A tryptophan sat at the heart of this site, in a helix alongside a tyrosine and a phenylalanine, with glutamates and other polar residues around them. The target was a DUF6922 domain-containing protein from Candidatus Shapirobacteria, possibly a single domain of it, and the binder was an antibody Fv. Every structure and every change in binding described here came from a model's prediction, with nothing measured.

Target sequence: MGLPKFFQSCFPSYDLTRLNIKKDKNLIVTQILNFGTEKEIEWLGKNYSQEEIEEVVRFPISGMWMKSVLLYWLNIFGIKISQNNLGKAIINLNSI

Starting antibody: VH: QVQLQQSGPELEKPGASVKISCKASGYTFFFYSANWVKQSHGKSLEWIGLINMYKGYTSYNQKFRGKATLTVDKSSSTAYMDLLSLTSEDSAVYFCARHQHPSTSLAYWGSGTPVTVSS VL: DIELTQSPAIMSASPGEKVTMTCSASSSVDDIHWYQQKSGTSPKRWIYDTSNLESGVPGRFSGSGSGNSYSLTISSVEAEDDATYYCQQGSNFKYTFGSGTKVEIK

Numbering runs sequentially along each chain, without an antibody numbering scheme. Antibody residues are labelled heavy-chain or light-chain, and unlabelled contact partners belong to the target.

In the starting model, heavy-chain Phe31 lay against the target's tryptophan, Trp73, and against Ile41, Gly45, Ile53 and Phe77. Heavy-chain Thr28 hydrogen-bonded to Glu42, and heavy-chain Arg98 formed a salt bridge with Glu38. Each step mutated the incumbent, the best design up to that point, and was judged against it.

## Step 1: Two tyrosines

Heavy-chain tyrosine 32 to phenylalanine in CDR-H1, together with tyrosine 54 to phenylalanine in CDR-H2, had a negative predicted effect. Without its hydroxyl, position 32 could only rest against Glu38, to which it had hydrogen-bonded. The ring at 54 extended its contact from Gln50 to Glu54 and Phe77. Removing polar groups beside glutamates may have been costly, but neither mutation was tested alone. The starting design remained the incumbent.

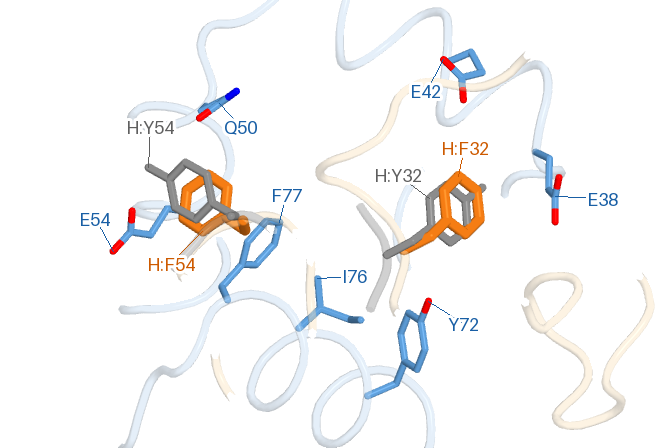
Heavy-chain tyrosines 32 and 54 to phenylalanine near Glu38, Gln50 and Glu54, with old side chains gray, new ones orange and target residues blue. Here and below, any dashes link polar atoms that lie close in one sampled model; the description keeps to bonds found in a majority of the models.

## Step 2: Moving prolines

Three heavy-chain mutations came together: serine 33 to proline in CDR-H1, and histidine 101 to proline and proline 102 to leucine in CDR-H3. The predicted effect was positive, and all were carried forward.

Position 33 went from grazing Ile76 to resting on it. Position 101 gave up hydrogen bonds to Trp73 and the Leu33 backbone, and now lay against Glu38 and Ile41. At 102, where proline had hardly reached Tyr72, leucine met Val69, Tyr72 and Trp73 and made a backbone hydrogen bond to Tyr72. Better nonpolar coverage probably outweighed the lost bonds, which included that of heavy-chain Tyr32 to Glu38.

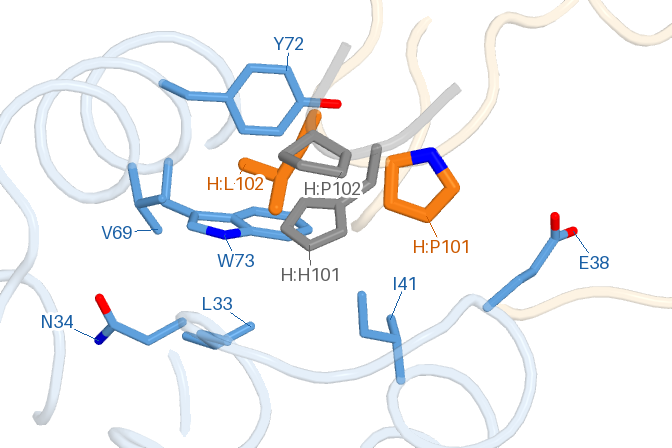
Heavy-chain histidine 101 to proline and proline 102 to leucine, with Ile41, Val69, Tyr72 and Trp73.

## Step 3: Basic residues in CDR-H3

The predicted effect of heavy-chain histidine 99 to lysine with proline 101 to arginine was negative. Histidine had hydrogen-bonded to Tyr72 and lain against it, whereas lysine only brushed it. Arginine reached the backbone of Leu33 and Gly36 and touched Ile41, Tyr72 and Trp73, but heavy-chain Leu102 lost its bond to Tyr72. Long, flexible cations may have suited this aromatic surface less well than compact rings.

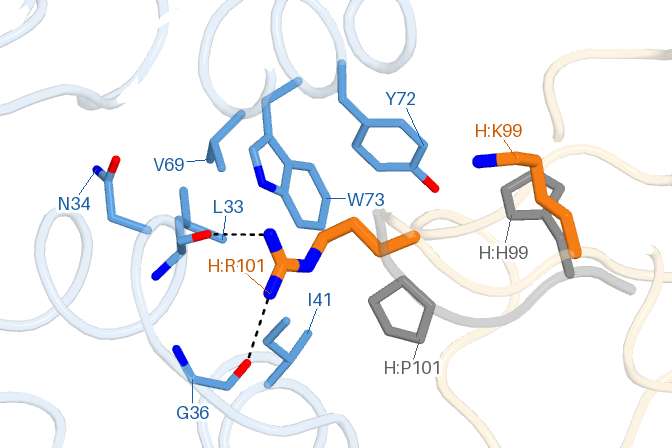
Heavy-chain histidine 99 to lysine and proline 101 to arginine, with Leu33, Gly36, Tyr72 and Trp73.

## Step 4: A ring at position 52

Heavy-chain asparagine 52 to phenylalanine, in CDR-H2, gave a positive predicted effect and joined the incumbent. A hydrogen bond to the Ile76 backbone was exchanged for ring contact with Asn75 and Ile76. Nearby, heavy-chain Tyr54 gained contact with Phe77, while heavy-chain Lys55 lost its salt bridge to Glu54 and moved away from Arg58. Covering the nonpolar isoleucine was apparently worth more than the polar bonds given up.

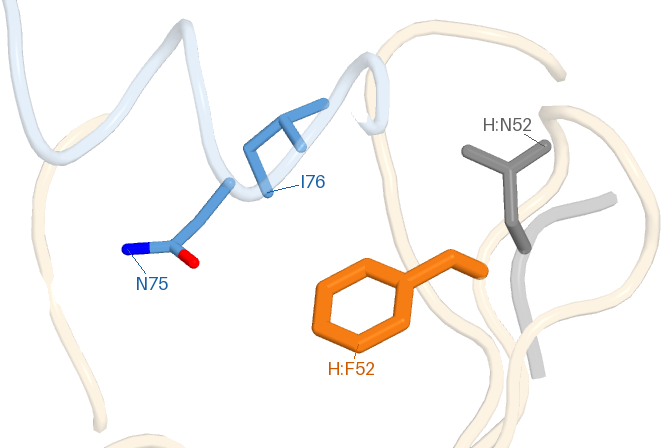
Heavy-chain asparagine 52 to phenylalanine beside Asn75 and Ile76.

## Step 5: Across the heavy-chain loops

Combining heavy-chain phenylalanine 30 to proline, phenylalanine 52 to tryptophan and arginine 98 to glutamate had a strongly negative predicted effect. The variant could not be placed reliably on the target, so its contacts were unknown. Previously, position 30 in CDR-H1 had covered Gln50, Ile53 and Phe77, position 52 had covered Asn75 and Ile76, and position 98 in CDR-H3 had paired with Glu38. Charge reversal opposite that glutamate was a plausible cause, though unproven.

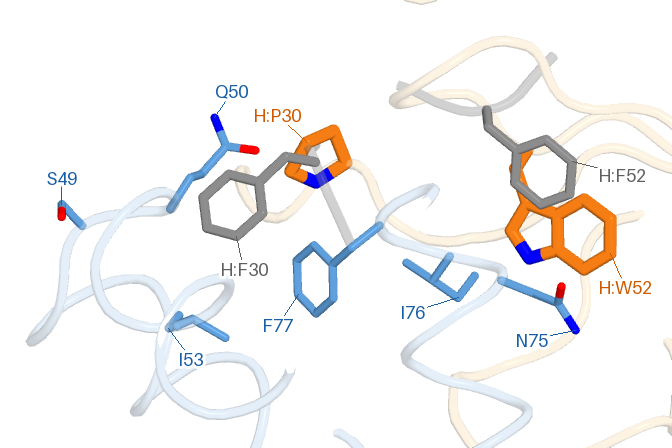
Heavy-chain phenylalanine 30 to proline and phenylalanine 52 to tryptophan, with Gln50, Ile53, Ile76 and Phe77.

## Step 6: Three positions in CDR-H3

For heavy-chain histidine 99 to asparagine, proline 101 to arginine and leucine 102 to methionine, the predicted effect was strongly negative. Position 99 let go of Tyr72. Methionine kept Val69 and Tyr72 but lost Trp73 and the backbone bond. Arginine added hydrogen bonds involving Gly36 and Glu38, yet these apparently could not make up for a looser hold on the aromatic residues.

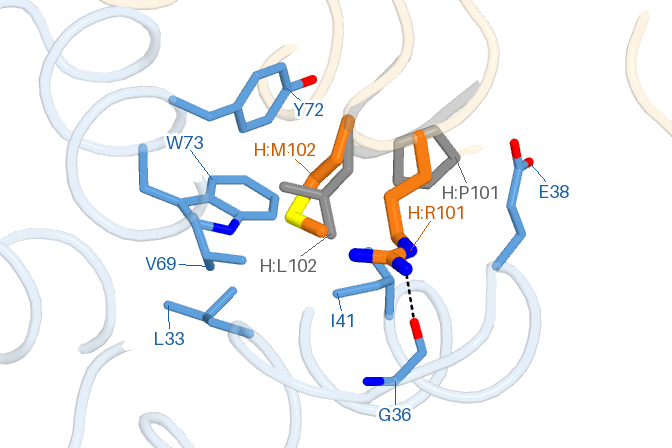
Heavy-chain proline 101 to arginine and leucine 102 to methionine, with Gly36, Glu38, Tyr72 and Trp73.

## Step 7: Glycine at position 52

On its own, heavy-chain phenylalanine 52 to glycine produced a negative predicted effect. Contact with Asn75 and Ile76 vanished, and heavy-chain Phe30 and Tyr54 both left Phe77. The salt bridge from heavy-chain Lys55 to Glu54 returned without rescuing the design. Together with step 4, this suggested that the ring itself was useful.

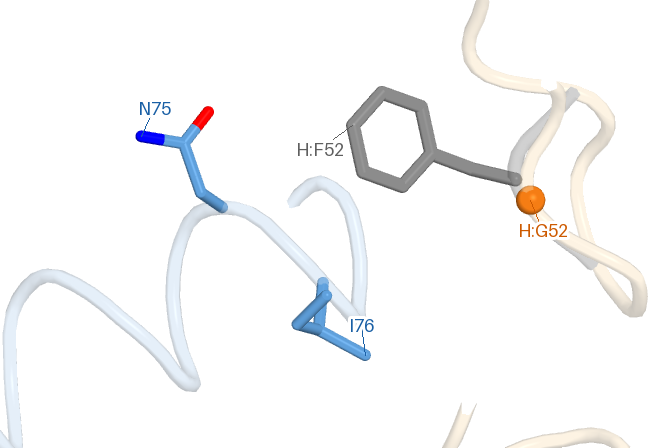
Heavy-chain phenylalanine 52 to glycine beside Asn75 and Ile76.

## Step 8: Aspartate at position 28

Heavy-chain threonine 28 to aspartate, in CDR-H1, had a large negative predicted effect. Threonine had hydrogen-bonded to Glu42 through both side chain and backbone while touching Gly45. Aspartate kept only a faint contact with Gly45. A carboxylate cannot donate a hydrogen bond as a hydroxyl does, and it probably repelled Glu42. The disturbance spread, as heavy-chain Phe30 left Ile53, heavy-chain Phe31 left Phe77 and heavy-chain Tyr108 lost its bond to Glu38.

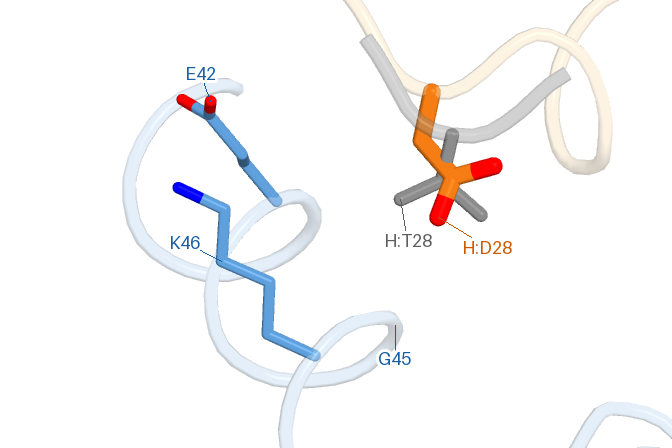
Heavy-chain threonine 28 to aspartate, with Glu42, Gly45 and Lys46.

## Step 9: Positions 28 and 31

Pairing heavy-chain threonine 28 to glutamate with phenylalanine 31 to leucine made the predicted effect negative. Glutamate preserved the backbone bond to Glu42, but replaced the hydroxyl bond with a neighbouring negative charge. Leucine still reached Ile41 and Trp73, though no longer Gly45, Ile53 or Phe77. Either repulsion or an underfilled hydrophobic patch could have been responsible.

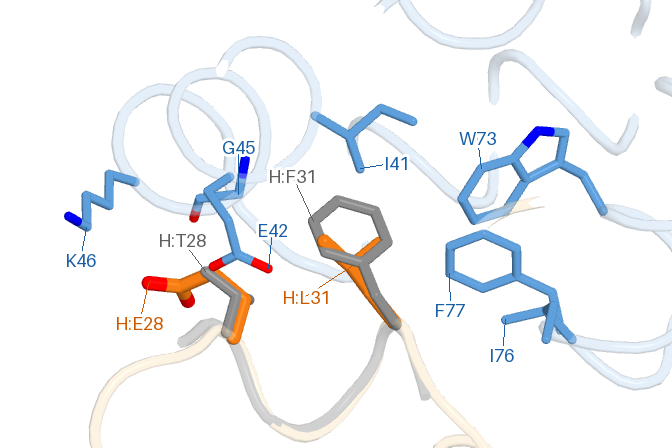
Heavy-chain threonine 28 to glutamate and phenylalanine 31 to leucine, with Ile41, Glu42, Trp73 and Phe77.

## Step 10: Both CDR3 loops

Heavy-chain proline 101 to leucine and tyrosine 108 to asparagine were joined by light-chain phenylalanine 93 to leucine. Their predicted effect was strongly negative. Position 101 gained Trp73 and a backbone bond to Glu38, but position 108 lost its hydrogen bond and all other contact with that glutamate. Light-chain position 93, which had spanned Tyr72, Asn75 and Ile76, now merely skimmed Asn75. The shorter replacements for the two rings probably lacked the necessary reach.

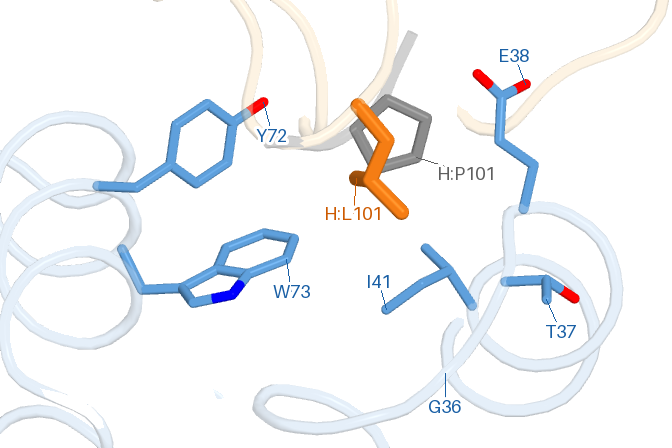
Heavy-chain proline 101 to leucine, with Glu38, Ile41 and Trp73.

## Step 11: Hydroxyls in CDR-H2

With heavy-chain methionine 53 to threonine and tyrosine 54 to serine, the predicted effect was positive, and both entered the incumbent. Position 53 had no lasting target contact before or after. Tyrosine had leaned on Glu54 and Phe77, whereas serine hydrogen-bonded to Gln50 and Glu54 and still touched Phe77. Heavy-chain Lys55 regained its salt bridge to Glu54 and bonded to the Phe77 backbone, despite nearing the positive Arg58. A small polar residue likely fitted this edge better, although an indirect contribution from threonine remained possible.

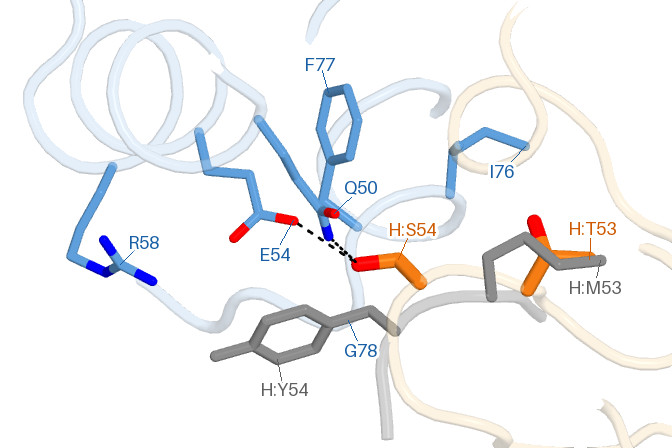
Heavy-chain methionine 53 to threonine and tyrosine 54 to serine, with Gln50, Glu54, Arg58 and Phe77.

## Step 12: An amide at position 54

Heavy-chain serine 54 to asparagine was neutral in its predicted effect, so serine stayed. The amide kept the hydrogen bond to Glu54 and the contact with Phe77 but missed Gln50. That bond to glutamine therefore seemed dispensable when another small donor occupied the position.

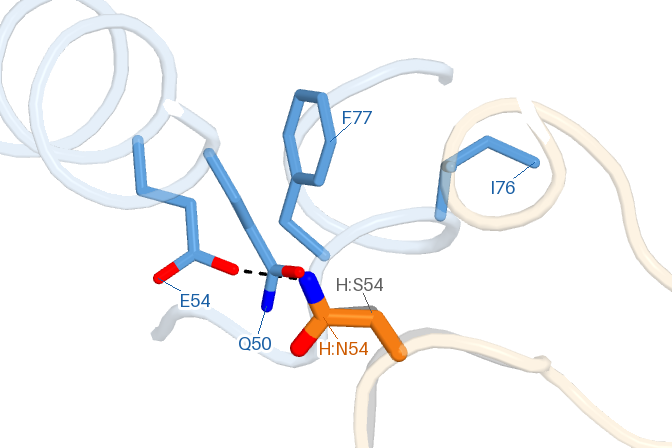
Heavy-chain serine 54 to asparagine, with Gln50, Glu54 and Phe77.

## Step 13: Tyrosine at position 30

The predicted effect of heavy-chain phenylalanine 30 to tyrosine was negligible, and the incumbent stood. The ring retained Gln50 and Phe77 while losing Ile53, and the added hydroxyl found no hydrogen-bond partner on the target. Either aromatic residue appeared adequate at this border between polar and nonpolar surface.

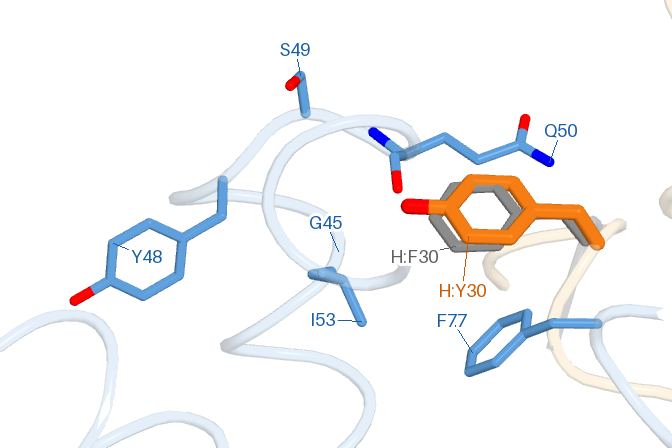
Heavy-chain phenylalanine 30 to tyrosine, with Gln50, Ile53 and Phe77.

## Step 14: Positions 100 and 103

Heavy-chain glutamine 100 to glutamate plus serine 103 to tryptophan, both in CDR-H3, had no clear predicted effect and were not kept. Both original residues had only grazed the target. Glutamate brought a negative charge near Glu38, and tryptophan made no persistent contact. These positions were probably too peripheral for charge or bulk to matter much.

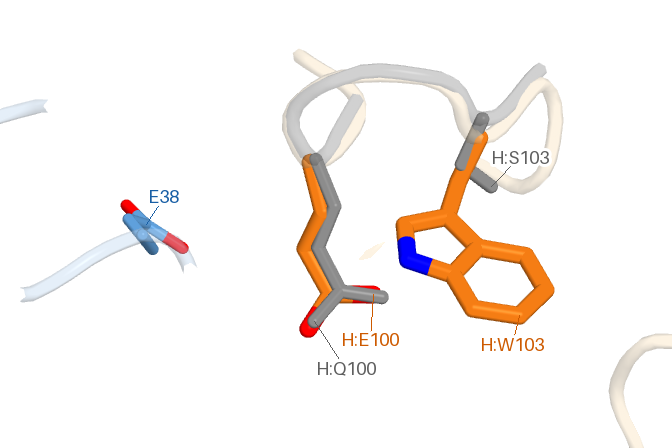
Heavy-chain glutamine 100 to glutamate and serine 103 to tryptophan, with Glu38.

## Step 15: Three phenylalanines

Heavy-chain phenylalanine 31 to tyrosine, heavy-chain phenylalanine 52 to asparagine and light-chain phenylalanine 93 to leucine together had a strongly negative predicted effect. Tyrosine bonded to the backbone of Ile41 and Gly45 but lost Ile53. Asparagine replaced ring contact with bonds to the backbone of Asn75 and Ile76, and leucine held only Asn75. New hydrogen bonds apparently did not repay the lost nonpolar contact, consistent with step 4.

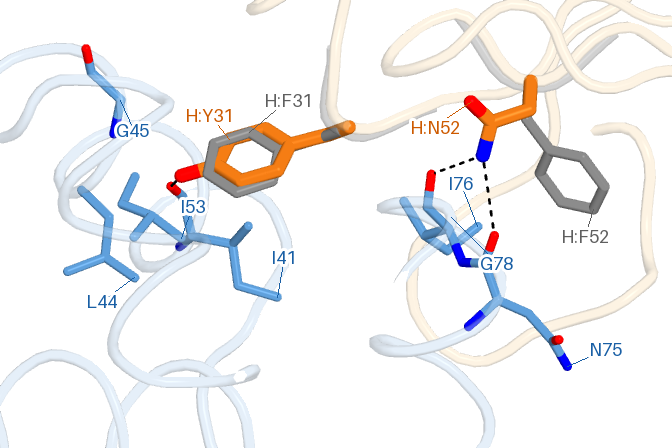
Heavy-chain phenylalanine 31 to tyrosine and phenylalanine 52 to asparagine, with Ile41, Gly45, Asn75 and Ile76.

## Step 16: Positions 54 and 102

Heavy-chain serine 54 to lysine with leucine 102 to phenylalanine came out negative in predicted effect. Lysine traded serine's hydrogen bonds for a salt bridge to Glu54, but heavy-chain Lys55 lost its own bridge and its bond to Phe77, so the charge pair had merely moved. Phenylalanine kept Val69 and Tyr72 yet missed Trp73, as methionine had, hinting that leucine's branched shape fitted better.

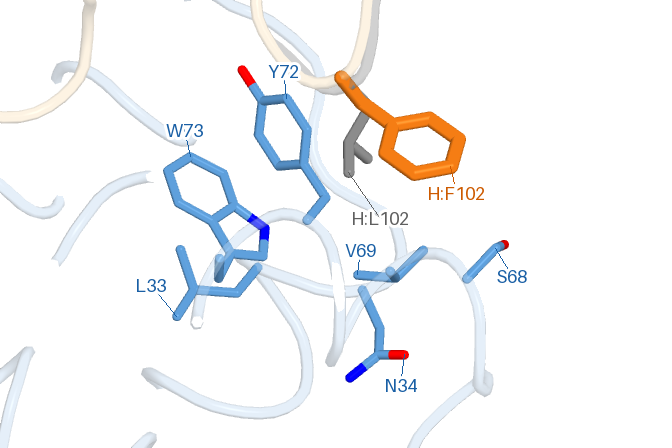
Heavy-chain leucine 102 to phenylalanine, with Val69, Tyr72 and Trp73.

## Step 17: Positions 30 and 52

For heavy-chain phenylalanine 30 to lysine with phenylalanine 52 to isoleucine, the predicted effect was large and negative. Lysine kept Gln50 but abandoned Ile53 and Phe77, while isoleucine scarcely reached Asn75 and Ile76. Heavy-chain Phe31 also left Trp73, and heavy-chain Ser54 lost its bonds to Gln50 and Glu54. The broad rings may have helped position their neighbours as well as covering the target.

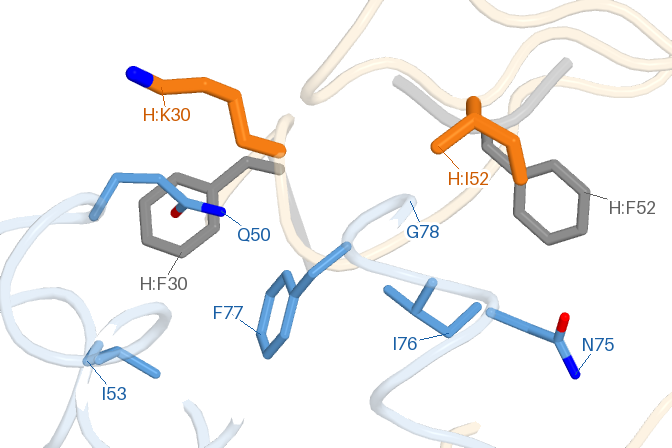
Heavy-chain phenylalanine 30 to lysine and phenylalanine 52 to isoleucine, with Gln50, Ile53, Ile76 and Phe77.

## What the target favored

The best design overall emerged from step 11 and carried heavy-chain Pro33, Phe52, Thr53, Ser54, Pro101 and Leu102. Its interface was confidently modelled, and its predicted binding was far better than at the start.

Final antibody: VH: QVQLQQSGPELEKPGASVKISCKASGYTFFFYPANWVKQSHGKSLEWIGLIFTSKGYTSYNQKFRGKATLTVDKSSSTAYMDLLSLTSEDSAVYFCARHQPLSTSLAYWGSGTPVTVSS VL: DIELTQSPAIMSASPGEKVTMTCSASSSVDDIHWYQQKSGTSPKRWIYDTSNLESGVPGRFSGSGSGNSYSLTISSVEAEDDATYYCQQGSNFKYTFGSGTKVEIK

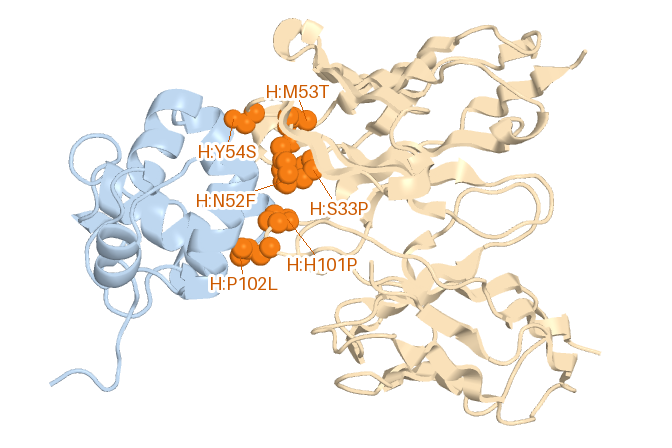
The final complex, with the target pale blue, the antibody pale orange and side chains that differ from the start as orange spheres.

The predictions favored broad nonpolar coverage of the target's helices. In the heavy chain, that meant phenylalanine or tyrosine at 30, phenylalanine at 31 against Ile41, Trp73 and Phe77, and phenylalanine at 52 over Ile76. Heavy-chain Pro33, Pro101 and Leu102 were favored as a group, while heavy-chain His99 and light-chain Phe93 lay against Tyr72. Of these preferences, only those at 30 and 52 were tested singly.

Around this core, the predictions favored partners for the target's glutamates: heavy-chain Thr28 for Glu42, heavy-chain Arg98 and Tyr108 for Glu38, and a small donor at heavy-chain 54, beside Lys55, for Glu54. They argued against an acid at heavy-chain 28, and against combinations that shortened the contacting rings, put long cations at heavy-chain 99 or 101, or gave up nonpolar coverage to gain hydrogen bonds.